The binder covered a mostly helical surface on a tetratricopeptide repeat-containing protein from Actinomycetes. Several target helices and their neighbouring loops made up this surface, which mixed aliphatic and aromatic side chains with glycines and with polar and charged groups.

Target sequence: MITDETLIRIGQAVQLSHQGERDAARVLFAEIWDEIGGEHGDPLHTCTLAHAMADVQDDVHQELVWDQRALAAADLLTDARLTRAGLTISVAGLYPSLHLNLSECHRKLGDLDRAREQLQQAQATIGALGDDGYAQVIKEGMRQLAERLPAREGGSEVPPDDPSTGSAQRGTGLQ

The starting design was a minibinder of 77 residues: MRYRARPRIEDKDGNISITYRPLPSQNDALVMYAFLFDPGAEVQSVNVSPEDGGLRIEVRMRIGDKDPHTVYRPAPN

Predicted starting complex, target first:
């Protein structure tokens, strides 16, 4: 068993957030963030922390900042780093959630074009997930967010709930 | 589709119970814990227990109270 004390502390802050202690969670996340070196810390820790810190923001602009930090950290992360931490998940497997959160942030801000772009990225990366309960939660979140994003004016984007049919059939039919 | 847990909009106590199959390692579970609850699911309780090959994480979450808004969100409102 490989122990990562920073991940454990991040998990404690996540637990505070789920107990309704959002202010306490934000304080603990900020302490850990400073201790690990902020944006220059280990990208396993900064990605995980920033993703969770976004969830405890009351200001959507701050939520977006933290979700952007999480995505940037994932871009620095390697599968070798995850393996050294004893993780069996891949870096590729982190992107659906990262993009889904960015899509939701942009939707809340009213930037529907960016929200659709981020949702498309979440859909494009979903193949990196297995067929487990986590993948089910993410896929359901993507499906519901797609239903709540207004379609582009006059556009016919591939629906997220049937991407294989949409990409194959619609691509051919729209020439 | 074979899931150990299925999201439900509501049960009789107003909560949805999801039994999530544990990941192979503690660190997998800790990362998943940080990533599972986005966007905006309201977790009511988490129970963590040993299971063959790792940890079992059982999450009870309120989906209908957070606008699915917050998990599965419609845009308006």

All structures and binding outcomes described here came from computational prediction, and none was measured. Each mutant was made from the working design, meaning the best design up to that point, and was compared with it.

The N27L mutation, in the binder's helix, was predicted to diminish binding. It exchanged an amide that can donate and accept hydrogen bonds for a hydrocarbon of similar size. Neither the starting design nor the mutant could be placed reliably on the target, so no particular contact could be blamed.

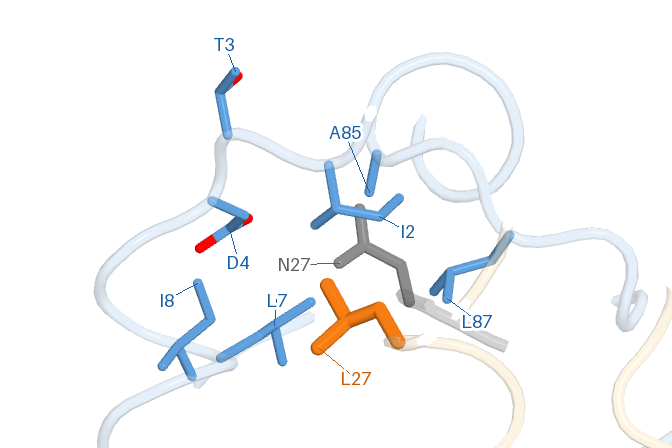
N27L is shown with the old side chain in gray, the new one in orange and target residues, including Thr3, Asp4, Leu7 and Ala85, in blue. Here and below, any dashes link polar atoms that lie close in one sampled model; some don't hold up in repeat predictions, and the text doesn't count them.

N27G, at the same position, also lowered predicted affinity, and the binding geometry was again uncertain. Glycine tends to destabilize helices, but leucine suits them well, so helix stability alone could not explain both results. A plausible inference was that the asparagine's polar group offered something both replacements lacked.

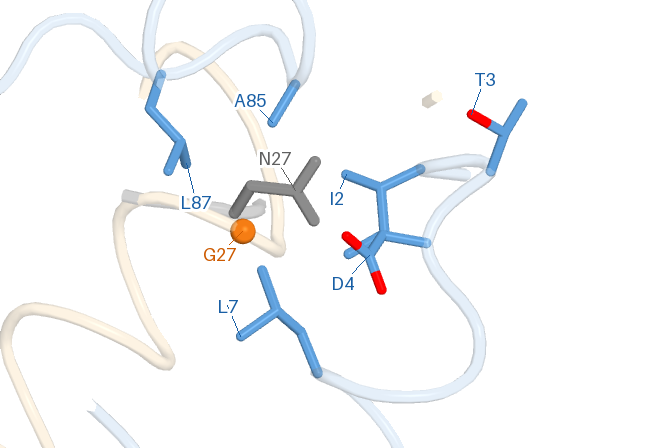
N27G is shown near target residues Ile2, Thr3, Asp4, Leu7, Ala85 and Leu87.

P74A, in the binder's fifth strand, left predicted affinity about the same. Alanine relaxes the backbone restriction imposed by proline, but the binder still had no well-defined position on the target, and Pro74 was kept.

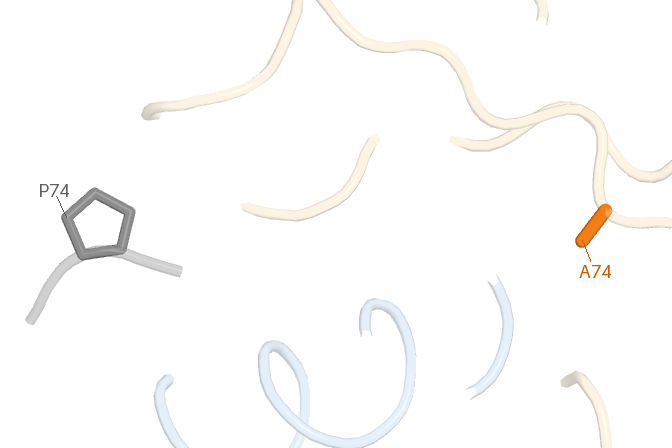
P74A is shown with the old binder laid onto the new pose and no target residue close enough to draw.

The Y72S mutant, altered in the same strand, was predicted to bind more weakly. There were no dependable contacts to compare. Tyrosine generally suits strands better than serine and offers more surface for packing, so the cost may have fallen on the binder's own fold.

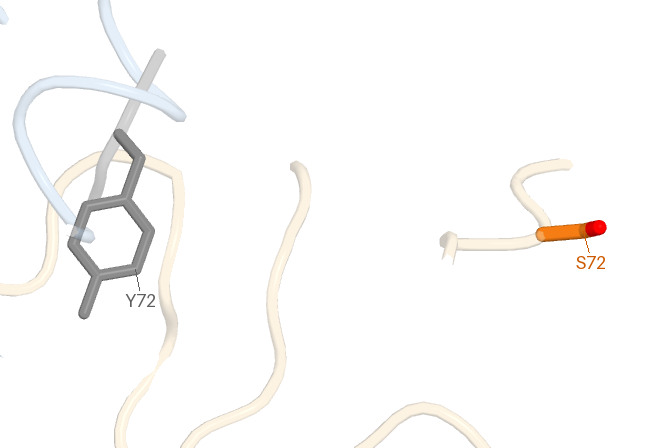
Y72S is shown with the old binder superimposed on the new pose and no target residue within drawing range.

Predicted affinity decreased with F35Y, in the binder's helix. The mutation only added a hydroxyl to the ring, a group that is costly to bury without a hydrogen-bonding partner. Whether that happened here was unclear, because neither version docked convincingly.

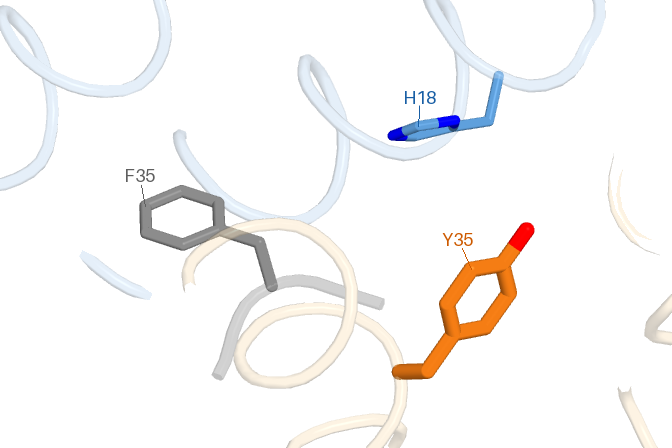
F35Y is shown with target His18, the old binder overlaid on the new pose.

F35N was likewise predicted to diminish binding, again without a trustworthy model of the contacts. It replaced the ring with a small amide. Since one larger and one smaller replacement had each added polarity and fared worse, the position seemed to prefer a nonpolar side chain.

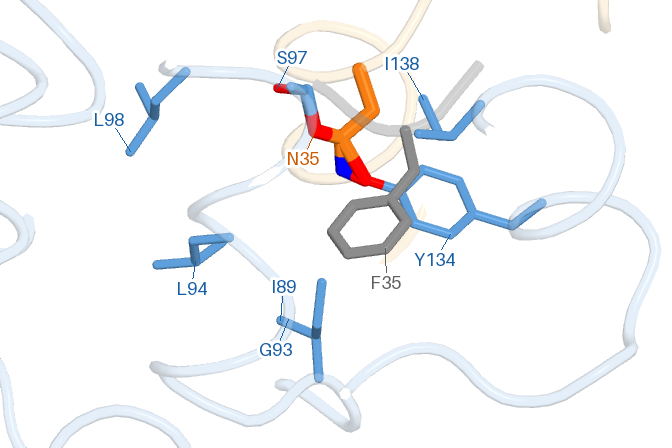
F35N is shown among target residues including Leu94, Leu98 and Tyr134, with the old binder laid onto the new pose.

With S25R, in the binder loop leading into the helix, predicted affinity was lower. A short hydroxyl-bearing side chain became long and positively charged. Either bulk or charge might have been unwelcome, but the binder's placement was too uncertain to tell.

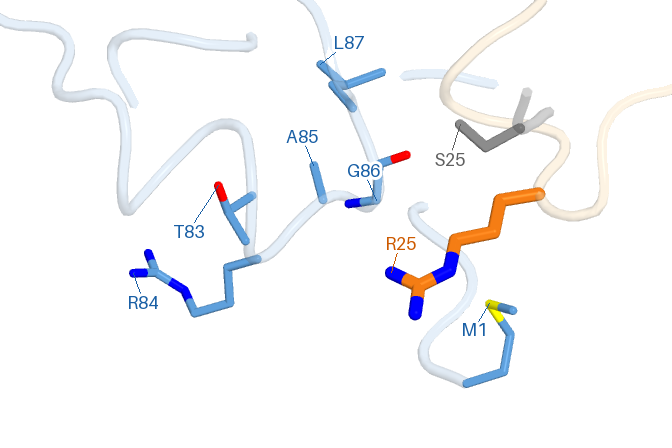
S25R is shown near target Met1 and the stretch from Thr83 to Leu87.

R73Q, in the fifth strand, made no appreciable difference to predicted binding. The arginine's contacts could not be assigned, and the neutral glutamine made no consistent contact with the target, which suggested that this charge mattered little. The starting sequence remained the working design.

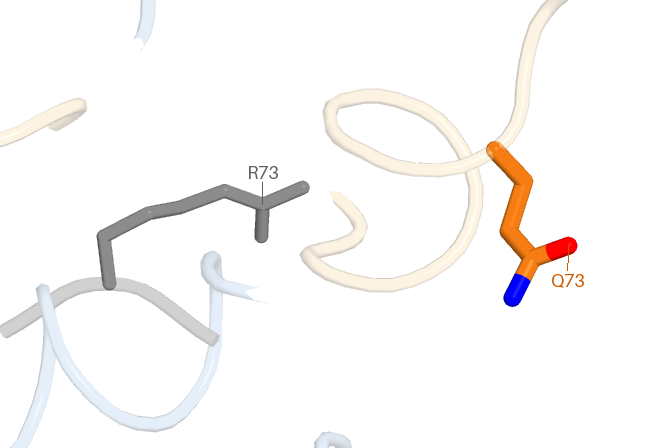
R73Q is shown with the old binder overlaid on the new pose and no target residue near enough to appear.

P68F, also in the fifth strand, was predicted to boost binding greatly. The previous design had lacked a settled position, whereas the binder's new Phe68 lay against Gln136, Val137 and Glu140 on a target helix. A phenyl ring can cover both a valine and the methylene groups of polar side chains, which probably suited this patch. Removing proline may also have made the strand more regular, and this mutant could not separate the two effects. It became the working design.

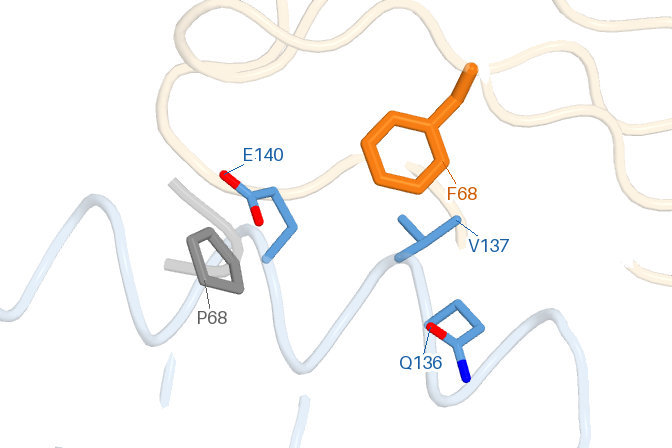
P68F is shown with target Gln136, Val137 and Glu140, the old binder superimposed on the new pose.

The F37N mutant, changed in the loop after the binder's helix, was predicted to bind more weakly. Binder Phe37 had rested against target His18, while the asparagine instead touched target Asp55 and formed a hydrogen bond to it. The new bond apparently did not repay the lost ring contact. Polar groups must shed water before pairing with each other, so an added hydrogen bond often brings little net gain. Phe37 stayed.

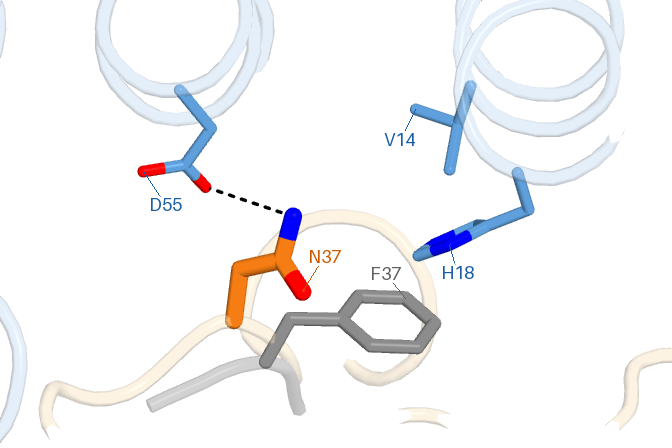
F37N is shown with target Val14, His18 and Asp55.

Predicted affinity increased sharply with D38P, at the next position in that loop. Binder Asp38 had only grazed target Leu100, Val137 and Ile138, while the proline settled against target Val137 and Gly141. A likely explanation was that a carboxylate had been poorly matched to these nonpolar surroundings, whereas a compact ring could fit near the glycine and stiffen the loop.

Contacts also appeared farther away. Binder Gln26 and Asn27 now touched target Thr3, and Asn27 formed a hydrogen bond to the backbone of target Asp4, suggesting that the binder's helix sat more snugly. The working design now carried D38P+P68F.

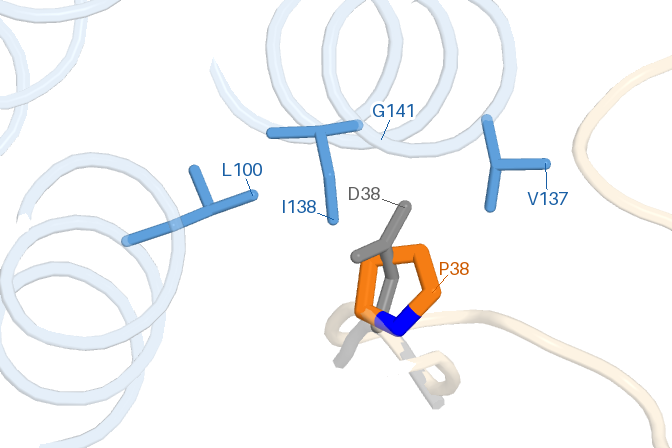
D38P is shown with target Leu100, Val137, Ile138 and Gly141.

V48L, in the binder's third strand, left predicted affinity essentially unchanged. Valine and leucine both leaned on target Gln15, so the longer side chain found no new partner. Binder Tyr33 gained a hydrogen bond to the backbone of target Gly11 without evident benefit, and the mutation was not carried forward.

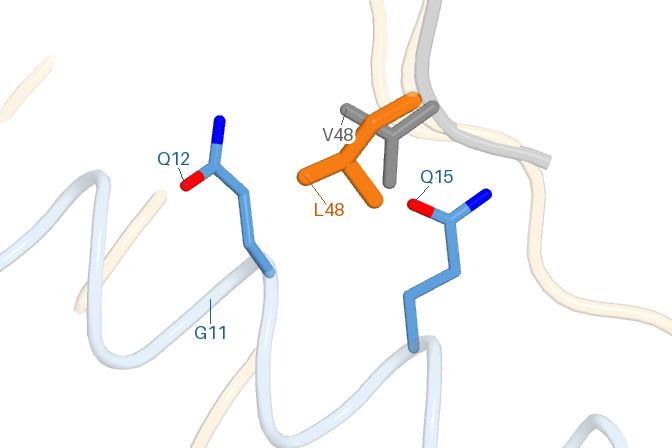
V48L is shown with target Gly11, Gln12 and Gln15.

The helix mutant Y33F was predicted to bind about as tightly as the working design. Binder Tyr33 had lain over target Gly11 and Val14 and formed a hydrogen bond to the backbone of target Gln15. Phenylalanine lost that bond but touched the same residues, and binder Met32 picked up a contact with target Ile89. The ring therefore seemed to matter more than its hydroxyl. The working design kept Tyr33.

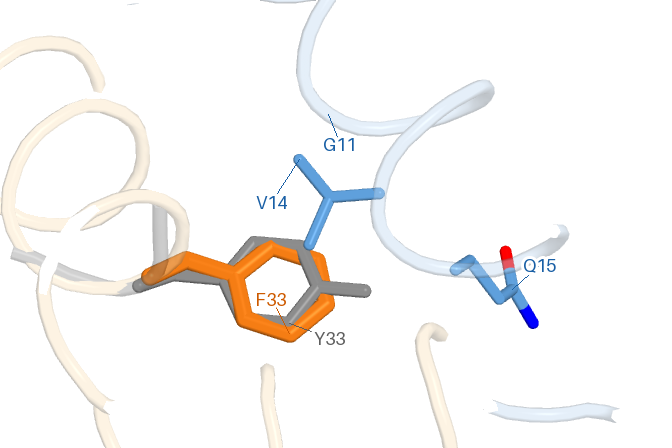
Y33F is shown with target Gly11, Val14 and Gln15.

With V48I, predicted affinity held steady. Isoleucine, like valine, sat against target Gln15. Binder Tyr33 again gained a hydrogen bond to the backbone of target Gly11, while the backbone of binder Val46 switched its hydrogen bond from target Gln19 to Gln15. Position 48 appeared to accept valine, leucine and isoleucine about equally, and valine was retained.

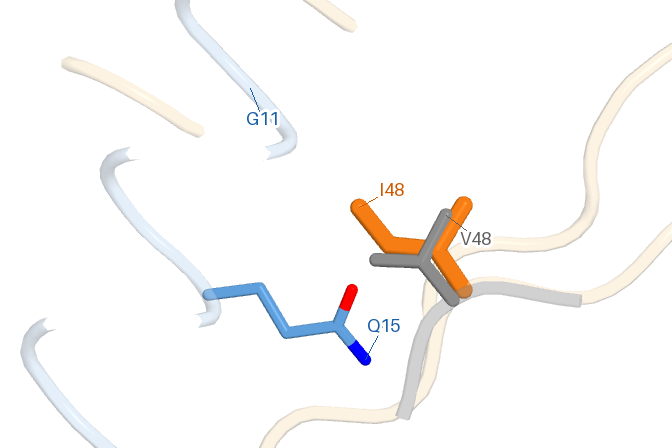
V48I is shown with target Gly11 and Gln15.

The P7Y mutant, altered in the binder's first strand, was predicted to bind more tightly. Binder Pro7 had touched target Asp132, whereas the tyrosine lay against target Gly133 and Tyr134. Glycine leaves the backbone exposed, which can give a flat ring room to approach.

The surrounding contacts rearranged too. Binder Thr19 gained a hydrogen bond to the backbone of target Gly133, and binder Arg21 gained a hydrogen bond to target Thr88 and a salt bridge with target Asp132. In exchange, binder Ile9 lost contact with target Asp132 and Gly133, and binder Ile18 with Gly133. The advantage could have come from the ring, the new polar contacts or a strand freed of proline. P7Y joined the working design.

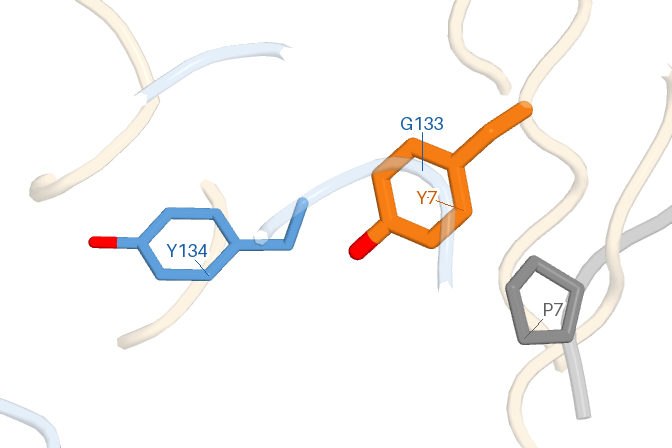
P7Y is shown with target Gly133 and Tyr134, the old binder laid onto the new pose.

A34V, in the binder's helix, had little effect on predicted binding. Alanine had only brushed target Thr48 and His51, and the larger valine made fuller contact with Thr48. However, the backbone of binder Val46 lost its hydrogen bond to target Gln19. The gain and loss may have cancelled, and Ala34 stayed.

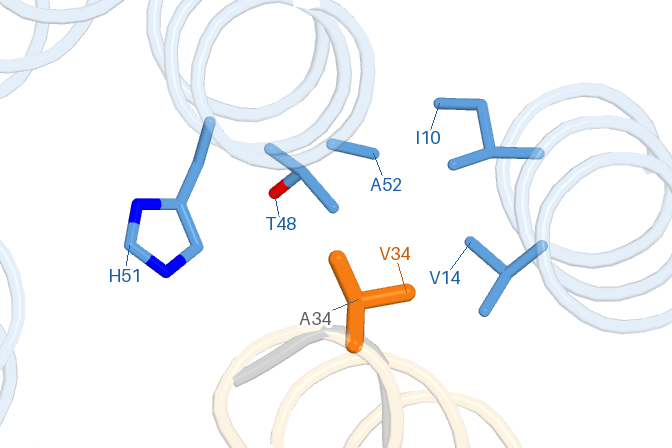
A34V is shown among target residues including Val14, Thr48 and His51.

Predicted affinity was much the same after D28E, also in the helix. Binder Asp28 had contacted target Leu87 and Thr88, with hydrogen bonds to the backbone and side chain of Thr88. Glutamate preserved those bonds and the Leu87 contact but no longer nestled against Thr88, and binder Arg21 lost its bond to that threonine. A carboxylate of either length seemed able to engage this target loop, and Asp28 was kept.

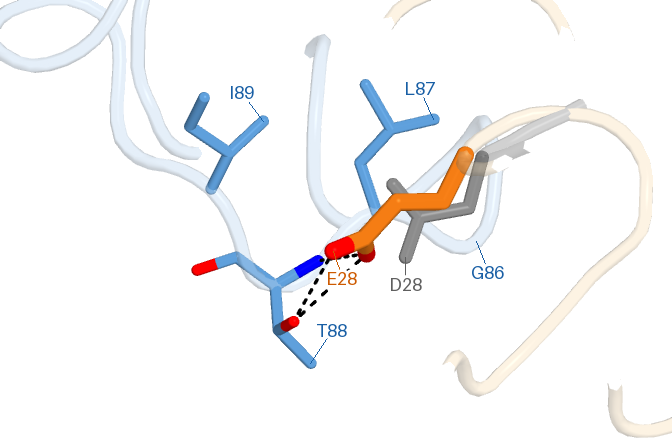
D28E is shown with target Gly86, Leu87, Thr88 and Ile89.

P24H, in the loop before the binder's helix, was predicted neither to boost nor to diminish binding appreciably. Proline and histidine each rested on target Thr88. Such different side chains serving equally well suggested an undemanding contact, and the mutation was not adopted.

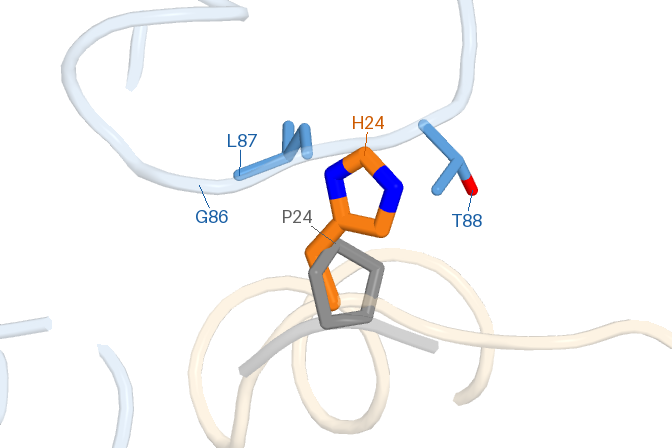
P24H is shown with target Gly86, Leu87 and Thr88.

The best design overall was P7Y+D38P+P68F. Its predicted affinity was far higher than that of the starting design, and its interface was modelled with confidence.

Final sequence: MRYRARYRIEDKDGNISITYRPLPSQNDALVMYAFLFPPGAEVQSVNVSPEDGGLRIEVRMRIGDKDFHTVYRPAPN

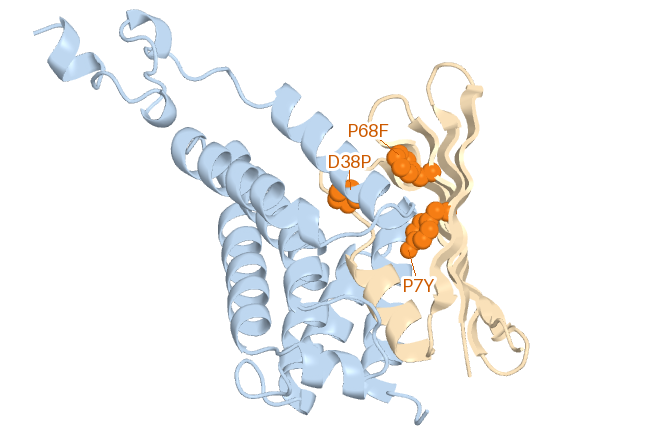
The final complex is shown with the target in pale blue, the binder in pale orange and the side chains introduced by P7Y+D38P+P68F as orange spheres.

Taken together, the predictions favored uncharged rings along the target helix from Gly133 to Gly141. The largest gains came from binder Phe68, against target Val137 and Glu140, and binder Pro38, against target Val137 and Gly141. Binder Tyr7 added a further gain beside target Gly133 and Tyr134. The value of proline depended on its setting: it helped in the loop at 38, was better replaced by aromatics at strand positions 7 and 68, and could be exchanged with little effect at 24 and 74.

Elsewhere, the predictions favored phenylalanine at binder positions 35 and 37. In the final model, Phe35 sat among target Thr48, His51, Leu94, Leu98 and Tyr134, and Phe37 met target Val14 and His18. Small polar residues suited the target's loops, where binder Ser25 formed a hydrogen bond to the backbone of target Gly86, and binder Asn27 to that of target Asp4 and Ala85. These contacts offered plausible reasons for the losses at 25, 27 and 35, although those mutants were made before the binder had a reliable placement. Either acidic residue served at binder position 28, tyrosine or phenylalanine at 33, and any of the branched aliphatic residues at 48.

The predictions disfavored the more polar replacements tried at binder positions 35 and 37, aspartate at 38, arginine at 25, leucine or glycine at 27, and serine at 72. They favored a binder that covered the target's helices with well-fitted, largely nonpolar side chains and met its loops with hydrogen-bonding groups.